The surface this nanobody covers is a stretch of strands and loops where exposed tryptophans lie among arginines and lysines. It belongs to a MORN repeat-containing protein from Cryobacterium.

Target sequence: MPQLNDDHRPGGEHTERYADGGIKATGHRVNGELEGYWEWFRKDGSKMRSGYFSHSVQVGEWITYNRSSEPHKTTQLKPPPATG

Starting nanobody: DVQLVESGGGLVQPGGSLRLSCAASGRTFGVYYMGWFRQAPGKEREFVVAIDILGNTYDAVSLEGRFTISRDNAKNTVYLQINSLRPEDTAVYYCASAFNIDSDTVRDPDEWEYWGQGTLVTVSS

The two are predicted to dock like this:
Amino acid sequence: MPQLNDDHRPGGEHTERYADGGIKATGHRVNGELEGYWEWFRKDGSKMRSGYFSHSVQVGEWITYNRSSEPHKTTQLKPPPATG
Amino acid sequence: DVQLVESGGGLVQPGGSLRLSCAASGRTFGVYYMGWFRQAPGKEREFVVAIDILGNTYDAVSLEGRFTISRDNAKNTVYLQINSLRPEDTAVYYCASAFNIDSDTVRDPDEWEYWGQGTLVTVSS
């Protein structure tokens, strides 16, 4: 059984959905901010984009996928400056 | 969640340029797609341009590159630069946003979650 990570609060997994119920985006939030790995999907279920957040700021490797869910474009974003 | 307020519309001469602004409120503006649509009298809203959360842009090919979107996440603002204005560009211009949009349907207004009230651009004949 998966440990679950459904609906943790705070700092749980979150899923956004299209009107027809298909997954639009999924990832984690911590105190309302996007954190860690996030994925976005098209209405047909194919993967559209993935990437990482730190406090809702895009960091690290971001990938846009074609309609066959294959990587199409990769963007590297610098990590935020270290704070301590 | 997100409130959008457009500004910068007005009366302009053919061949002129205009820059529209859209101020957004709400947390994490930078995680939203932003876009511009327009609606001329008696016509349906039509897609103009959009920009995703990574800065990639999507435009309407028929507009011949005269419309450029940019965003400034620090100011929670998106811009539309309109160059070489023509009388057929007369329309109400709307700012829109959404958390995510299928790239194949970015032109469909029904995919967009939040809308501004619009700003009128009139190009004299």

Numbering runs sequentially along each chain, with no antibody scheme. All structures and outcomes here are computed, not measured in an assay. Each design makes substitutions in the incumbent, the best nanobody so far, and is compared with it.

After Val31 to Met, Asn56 to Gln and Asn100 to Leu, the binder is predicted to bind far more loosely. Val31 in CDR1 had rested on the target's Leu34 and Phe53, Asn56 in CDR2 had hydrogen-bonded to its Lys73, and Asn100 in CDR3 had lain against its Lys24 and Trp40. No reliable pose emerges, and the blame cannot be divided.

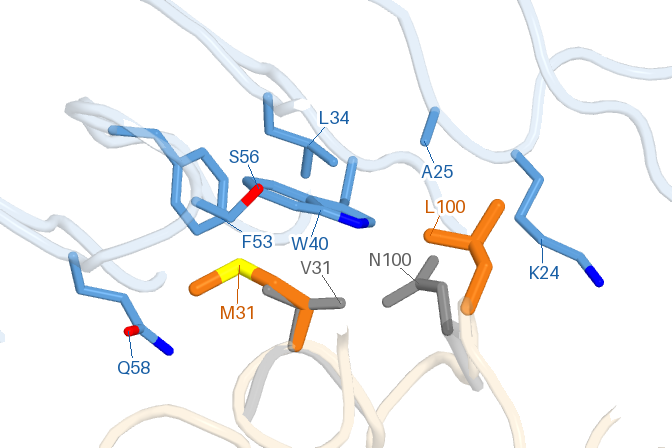
Val31 to Met and Asn100 to Leu on the earlier pose, with old side chains gray, new ones orange, and target residues including Leu34 and Trp40 blue. Each close-up shows one of several predicted models, with close polar atoms joined by dashes; only those that persist from model to model count as bonds in the text.

The predicted outcome for Tyr32 to Phe, in CDR1, is a large loss. Only a hydroxyl goes, from a residue with no steady hold on the target, yet the model can no longer place the binder with confidence. The contacts do not explain this.

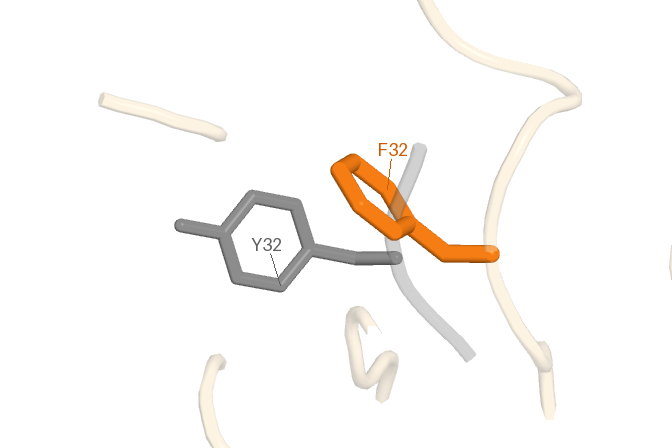
Tyr32 to Phe, with no target residue near enough to draw.

A design with Ile53 to Val, Phe99 to Glu and Asp102 to Pro is predicted to be far inferior. Its pose is unresolved. Ile53 had leaned on the target's Trp40, Arg49 and Trp62, Phe99 on its Glu16, Leu34 and Trp38, and Asp102 had formed a salt bridge with its Arg42. Nonpolar surface and a charge pair are sacrificed together, and either could matter.

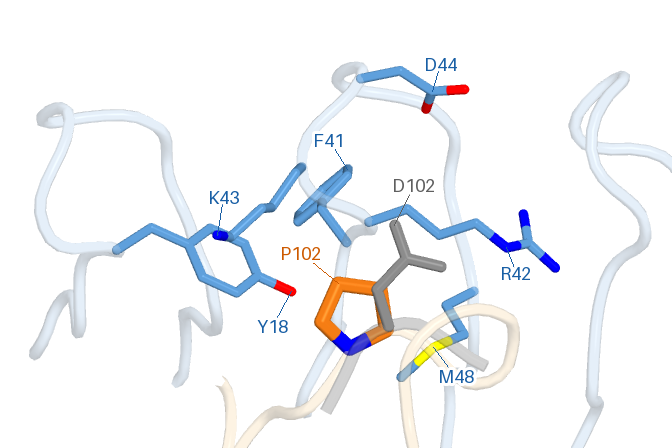
Asp102 to Pro on the earlier pose, near target Arg42 and Lys43.

After Thr28 to Gln, Gly30 to His and Asp102 to Trp, the binder is expected to bind much more weakly. Thr28 had touched the target's Ser56, and Gly30's backbone had hydrogen-bonded to its Gln58. Tryptophan cannot replace Asp102's charge, a plausible contributor, though there is no dependable pose to inspect.

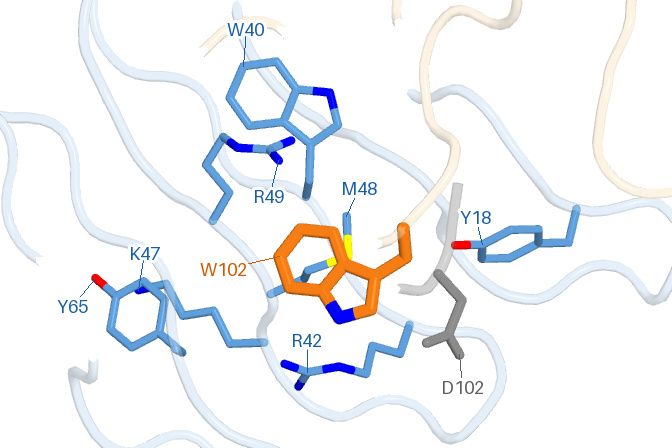
Asp102 to Trp on the earlier pose, near target Arg42 and Met48.

For Tyr33 to Trp, Leu54 to Tyr and Asn56 to Trp, the computed result is a large loss. The original residues had met the target's Arg49, Trp62 and Lys73, respectively. Enlarging them all may crowd the interface, but without a credible pose that remains a guess.

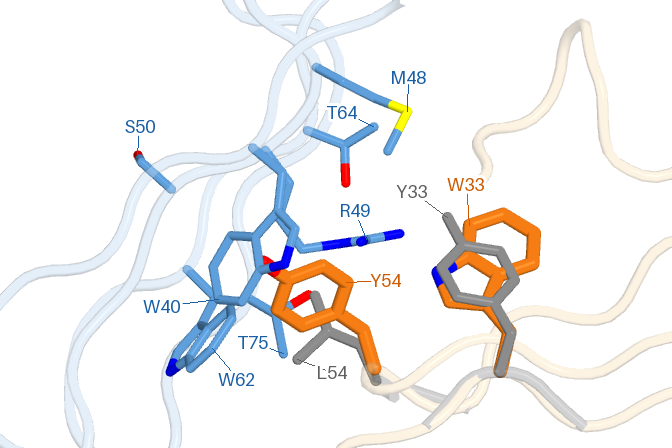
Leu54 to Tyr and Tyr33 to Trp on the earlier pose, near target Arg49 and Trp62.

Set against the incumbent, Ile53 to Val alone is predicted to be inferior. The shorter CDR2 side chain still reaches the target's Trp62, but contact with its Trp40 and Arg49 goes, along with a backbone hydrogen bond to its Gln58. Binder Phe99 picks up target Trp40, while binder Asp104 stops nestling against target Arg67. Isoleucine's extra carbon seems to help fill this spot in the starting pose.

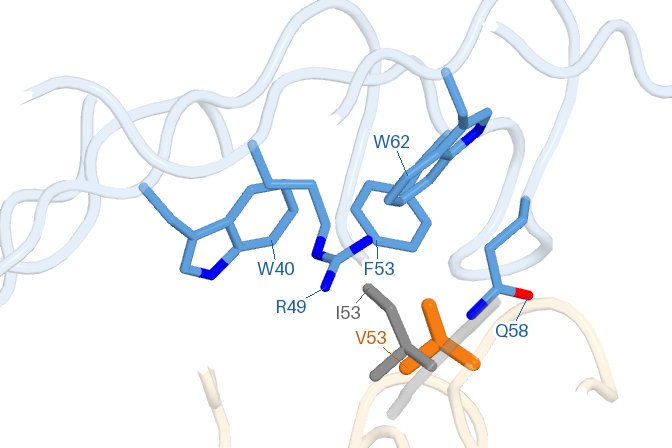
Ile53 to Val among target Trp40, Arg49, Gln58 and Trp62.

After Asp102 to Asn, the binder is predicted to bind far more loosely. The CDR3 aspartate had paired with the target's Arg42 and hydrogen-bonded to the backbone of its Lys43. Asparagine is nearly the same shape but neutral, and the pose becomes uncertain, suggesting that the negative charge itself matters.

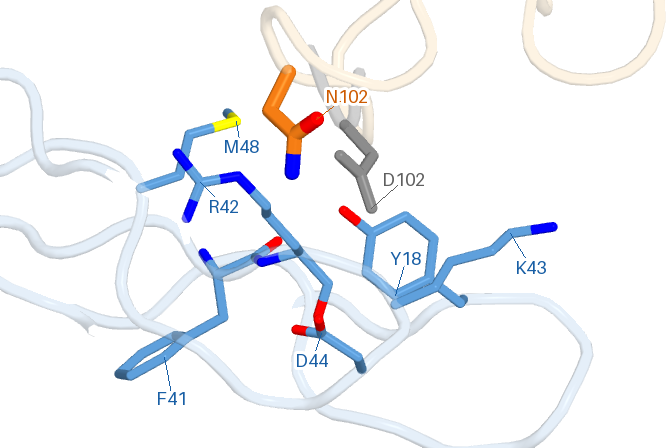
Asp102 to Asn on the earlier pose, beside target Arg42 and Lys43.

The modelled outcome for Asn56 to Glu, Tyr58 to Trp and Glu113 to Asp is a loss. Asn56 had bonded to the target's Lys73, Tyr58 had no lasting contact, and Glu113 in CDR3 had formed a salt bridge with the target's Lys24. Aspartate keeps that charge with less reach, but no trustworthy pose shows whether this is the problem.

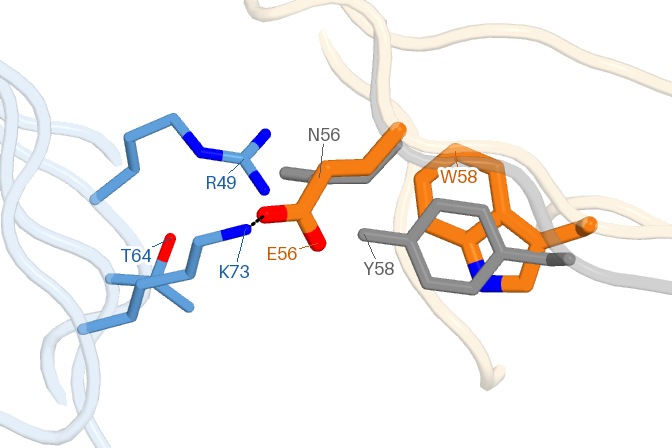
Asn56 to Glu and Tyr58 to Trp, with target Arg49, Thr64 and Lys73.

The design carrying Asp52 to Tyr, Asn100 to Lys and Asp104 to Trp has far inferior predicted binding. The aspartates had formed salt bridges with the target's Arg49 and Arg67, respectively, and the new lysine replaces a neighbour of its Lys24. No pose stands out. Removing acids while adding a base probably suits this positive patch poorly.

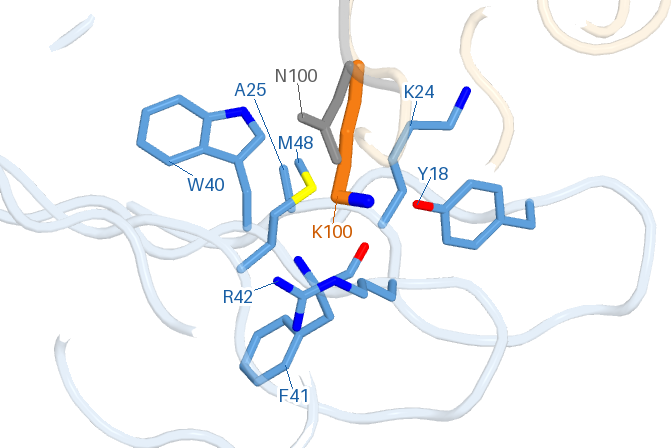
Asn100 to Lys on the earlier pose, near target Lys24, Trp40 and Arg42.

After Gly30 to Gln, Leu54 to Phe and Phe99 to Leu, the binder is predicted to bind tighter, and this design becomes the incumbent. The pose shifts. Gln30 hydrogen-bonds to the backbone of target Ser56, replacing glycine's link to target Gln58. Phe54 extends leucine's contact with target Trp62 to Thr75 and Leu77, a patch that suits a broad nonpolar ring.

Leu99 leaves the target's Glu16, Leu34 and Trp38 for its Lys24 and Trp40, and its backbone bonds to target Arg49. Binder Asn100 gains a hydrogen bond to target Tyr18, while binder Tyr33 lets go of Arg49. The credit belongs to the substitutions as a group.

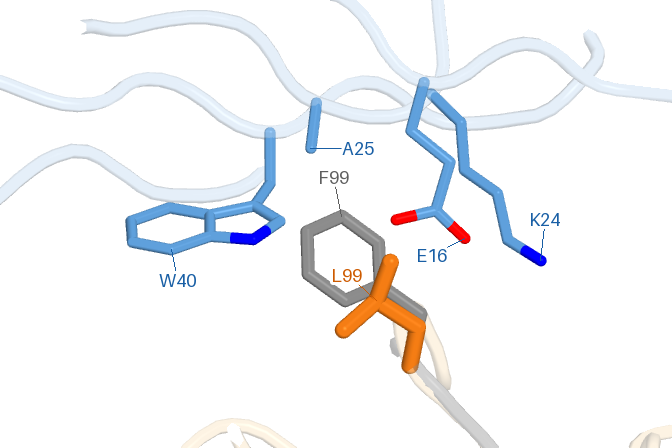
Phe99 to Leu, with the old binder laid onto the new pose, near target Lys24 and Trp40.

The predicted outcome for Ile53 to Val, Phe54 to Tyr and Asp102 to Arg is a large loss. In the shifted pose, Asp102 pairs with the target's Arg42 and Arg67, so an arginine there would likely be repelled. Valine also trims a contact with target Trp62, and tyrosine brings a hydroxyl to that largely nonpolar area. The resulting pose is too uncertain to separate these effects.

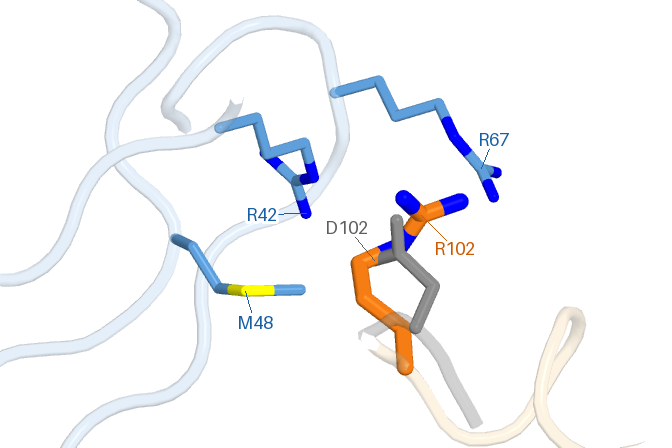
Asp102 to Arg on the earlier pose, beside target Arg42, Met48 and Arg67.

Compared with the incumbent, the design with Gln30 to Tyr, Tyr32 to Ile and Leu99 to Tyr is expected to be far inferior. Gln30 had bonded to the backbone of target Ser56, and Tyr32 only grazed target Glu16. Tyrosine may be too bulky for Leu99's place against target Lys24 and Trp40, though no convincing pose confirms it.

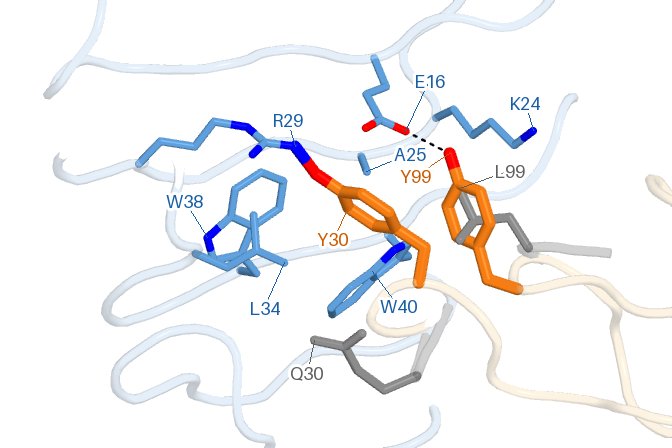
Leu99 to Tyr and Gln30 to Tyr, with target Glu16, Lys24, Leu34 and Trp40.

After Leu99 to Ile, Ile101 to Tyr and Glu113 to Val, the binder is expected to bind more loosely. It adopts a different pose. Ile99 keeps target Trp40 and the backbone bond to Arg49 but trades the target's Lys24 for its Trp62. Tyr101 finds no steady partner, where isoleucine had brushed target Met48 and Arg49. Val113 gives up the salt bridge to target Lys24 for a backbone bond and packing there, and also touches the target's Trp40 and Met48. The new contacts apparently do not repay what is lost.

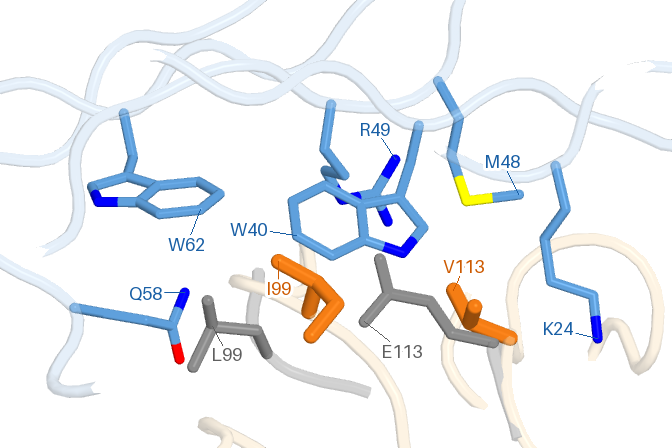
Leu99 to Ile and Glu113 to Val, with the old binder laid onto the new pose, near target Lys24, Trp40 and Trp62.

For Phe29 to Asp, the computed outcome is a gain, making this the new incumbent. The CDR1 phenylalanine had no consistent contact, whereas aspartate forms a salt bridge with the target's Arg29. Binder Arg27 now pairs with target Glu16, and binder Tyr32 settles on target Arg49. These gains seem to outweigh the contacts that binder Thr28, Gln30 and Val31 lose with the target's Leu34, Ser56 and Trp40.

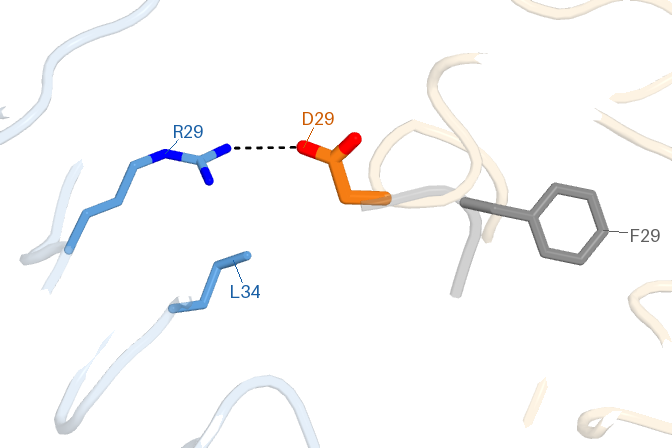
Phe29 to Asp in the binder, near target Arg29 and Leu34.

The Ile53 to Glu design is predicted to bind less well than the incumbent. Isoleucine by now rests against the target's Gln58, and glutamate hydrogen-bonds to it instead. That bond may not cover the cost of partly shielding a charge from water.

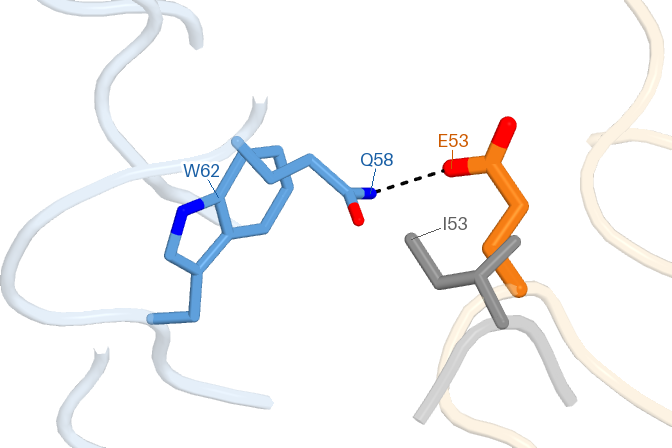
Ile53 to Glu beside target Gln58 and Trp62.

After Tyr32 to Phe, Ile53 to Gln and Ile101 to Met, the binder is predicted to bind tighter, and the design takes over as incumbent. Phe32 keeps tyrosine's place on target Arg49, neutral Gln53 only skims target Gln58, and Met101 brushes the target's Met48 and Arg49 as isoleucine did. Binder Asn100 loses a hydrogen bond to Arg49, and binder Glu113 its salt bridge to target Lys24, so the contacts leave the gain unexplained. Tyr32 to Phe fared badly alone in the starting design, so its effect appears to depend on context.

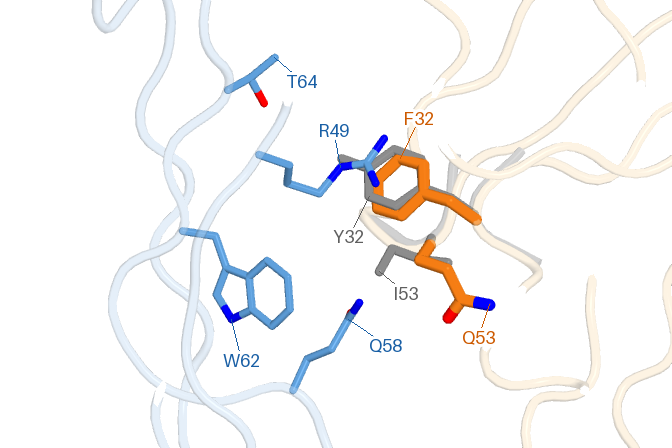
Tyr32 to Phe and Ile53 to Gln, with target Arg49, Gln58 and Trp62.

This is the best design overall, with a confidently modelled interface and far better predicted binding than the start. It carries Asp29, Gln30, Phe32, Gln53, Phe54, Leu99 and Met101.

Final nanobody: DVQLVESGGGLVQPGGSLRLSCAASGRTDQVFYMGWFRQAPGKEREFVVAIDQFGNTYDAVSLEGRFTISRDNAKNTVYLQINSLRPEDTAVYYCASALNMDSDTVRDPDEWEYWGQGTLVTVSS

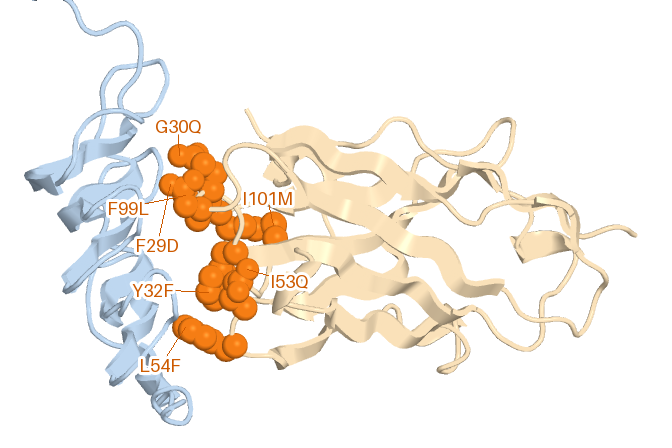
The whole final complex, with the target pale blue, the binder pale orange, and side chains that differ from the start as orange spheres.

The predictions favor a binder that meets this target's arginines with acids: Asp102 at the target's Arg42 and Arg67, Asp104 at its Arg67, and Asp29 at its Arg29. Positions 29 and 102 have the most direct support, since each was changed alone. Binder Arg27 and Gln30 engage target Glu16, although Arg27 also sits near the like charge of target Arg29.

Between these charges, the models favor close packing: aromatic Phe54 on the target's Trp62, Thr75 and Leu77, Phe32 on its Arg49, and aliphatic Leu99 on its Lys24 and Trp40. Small, polar Asn100 lies against target Trp40 while bonding to the target's Tyr18 and nearby backbone. These preferences are less certain, because they rest on grouped substitutions and modelled contacts.

The predictions argue against removing the charge at binder position 102, placing valine or glutamate at 53, or introducing several bulky aromatics at once.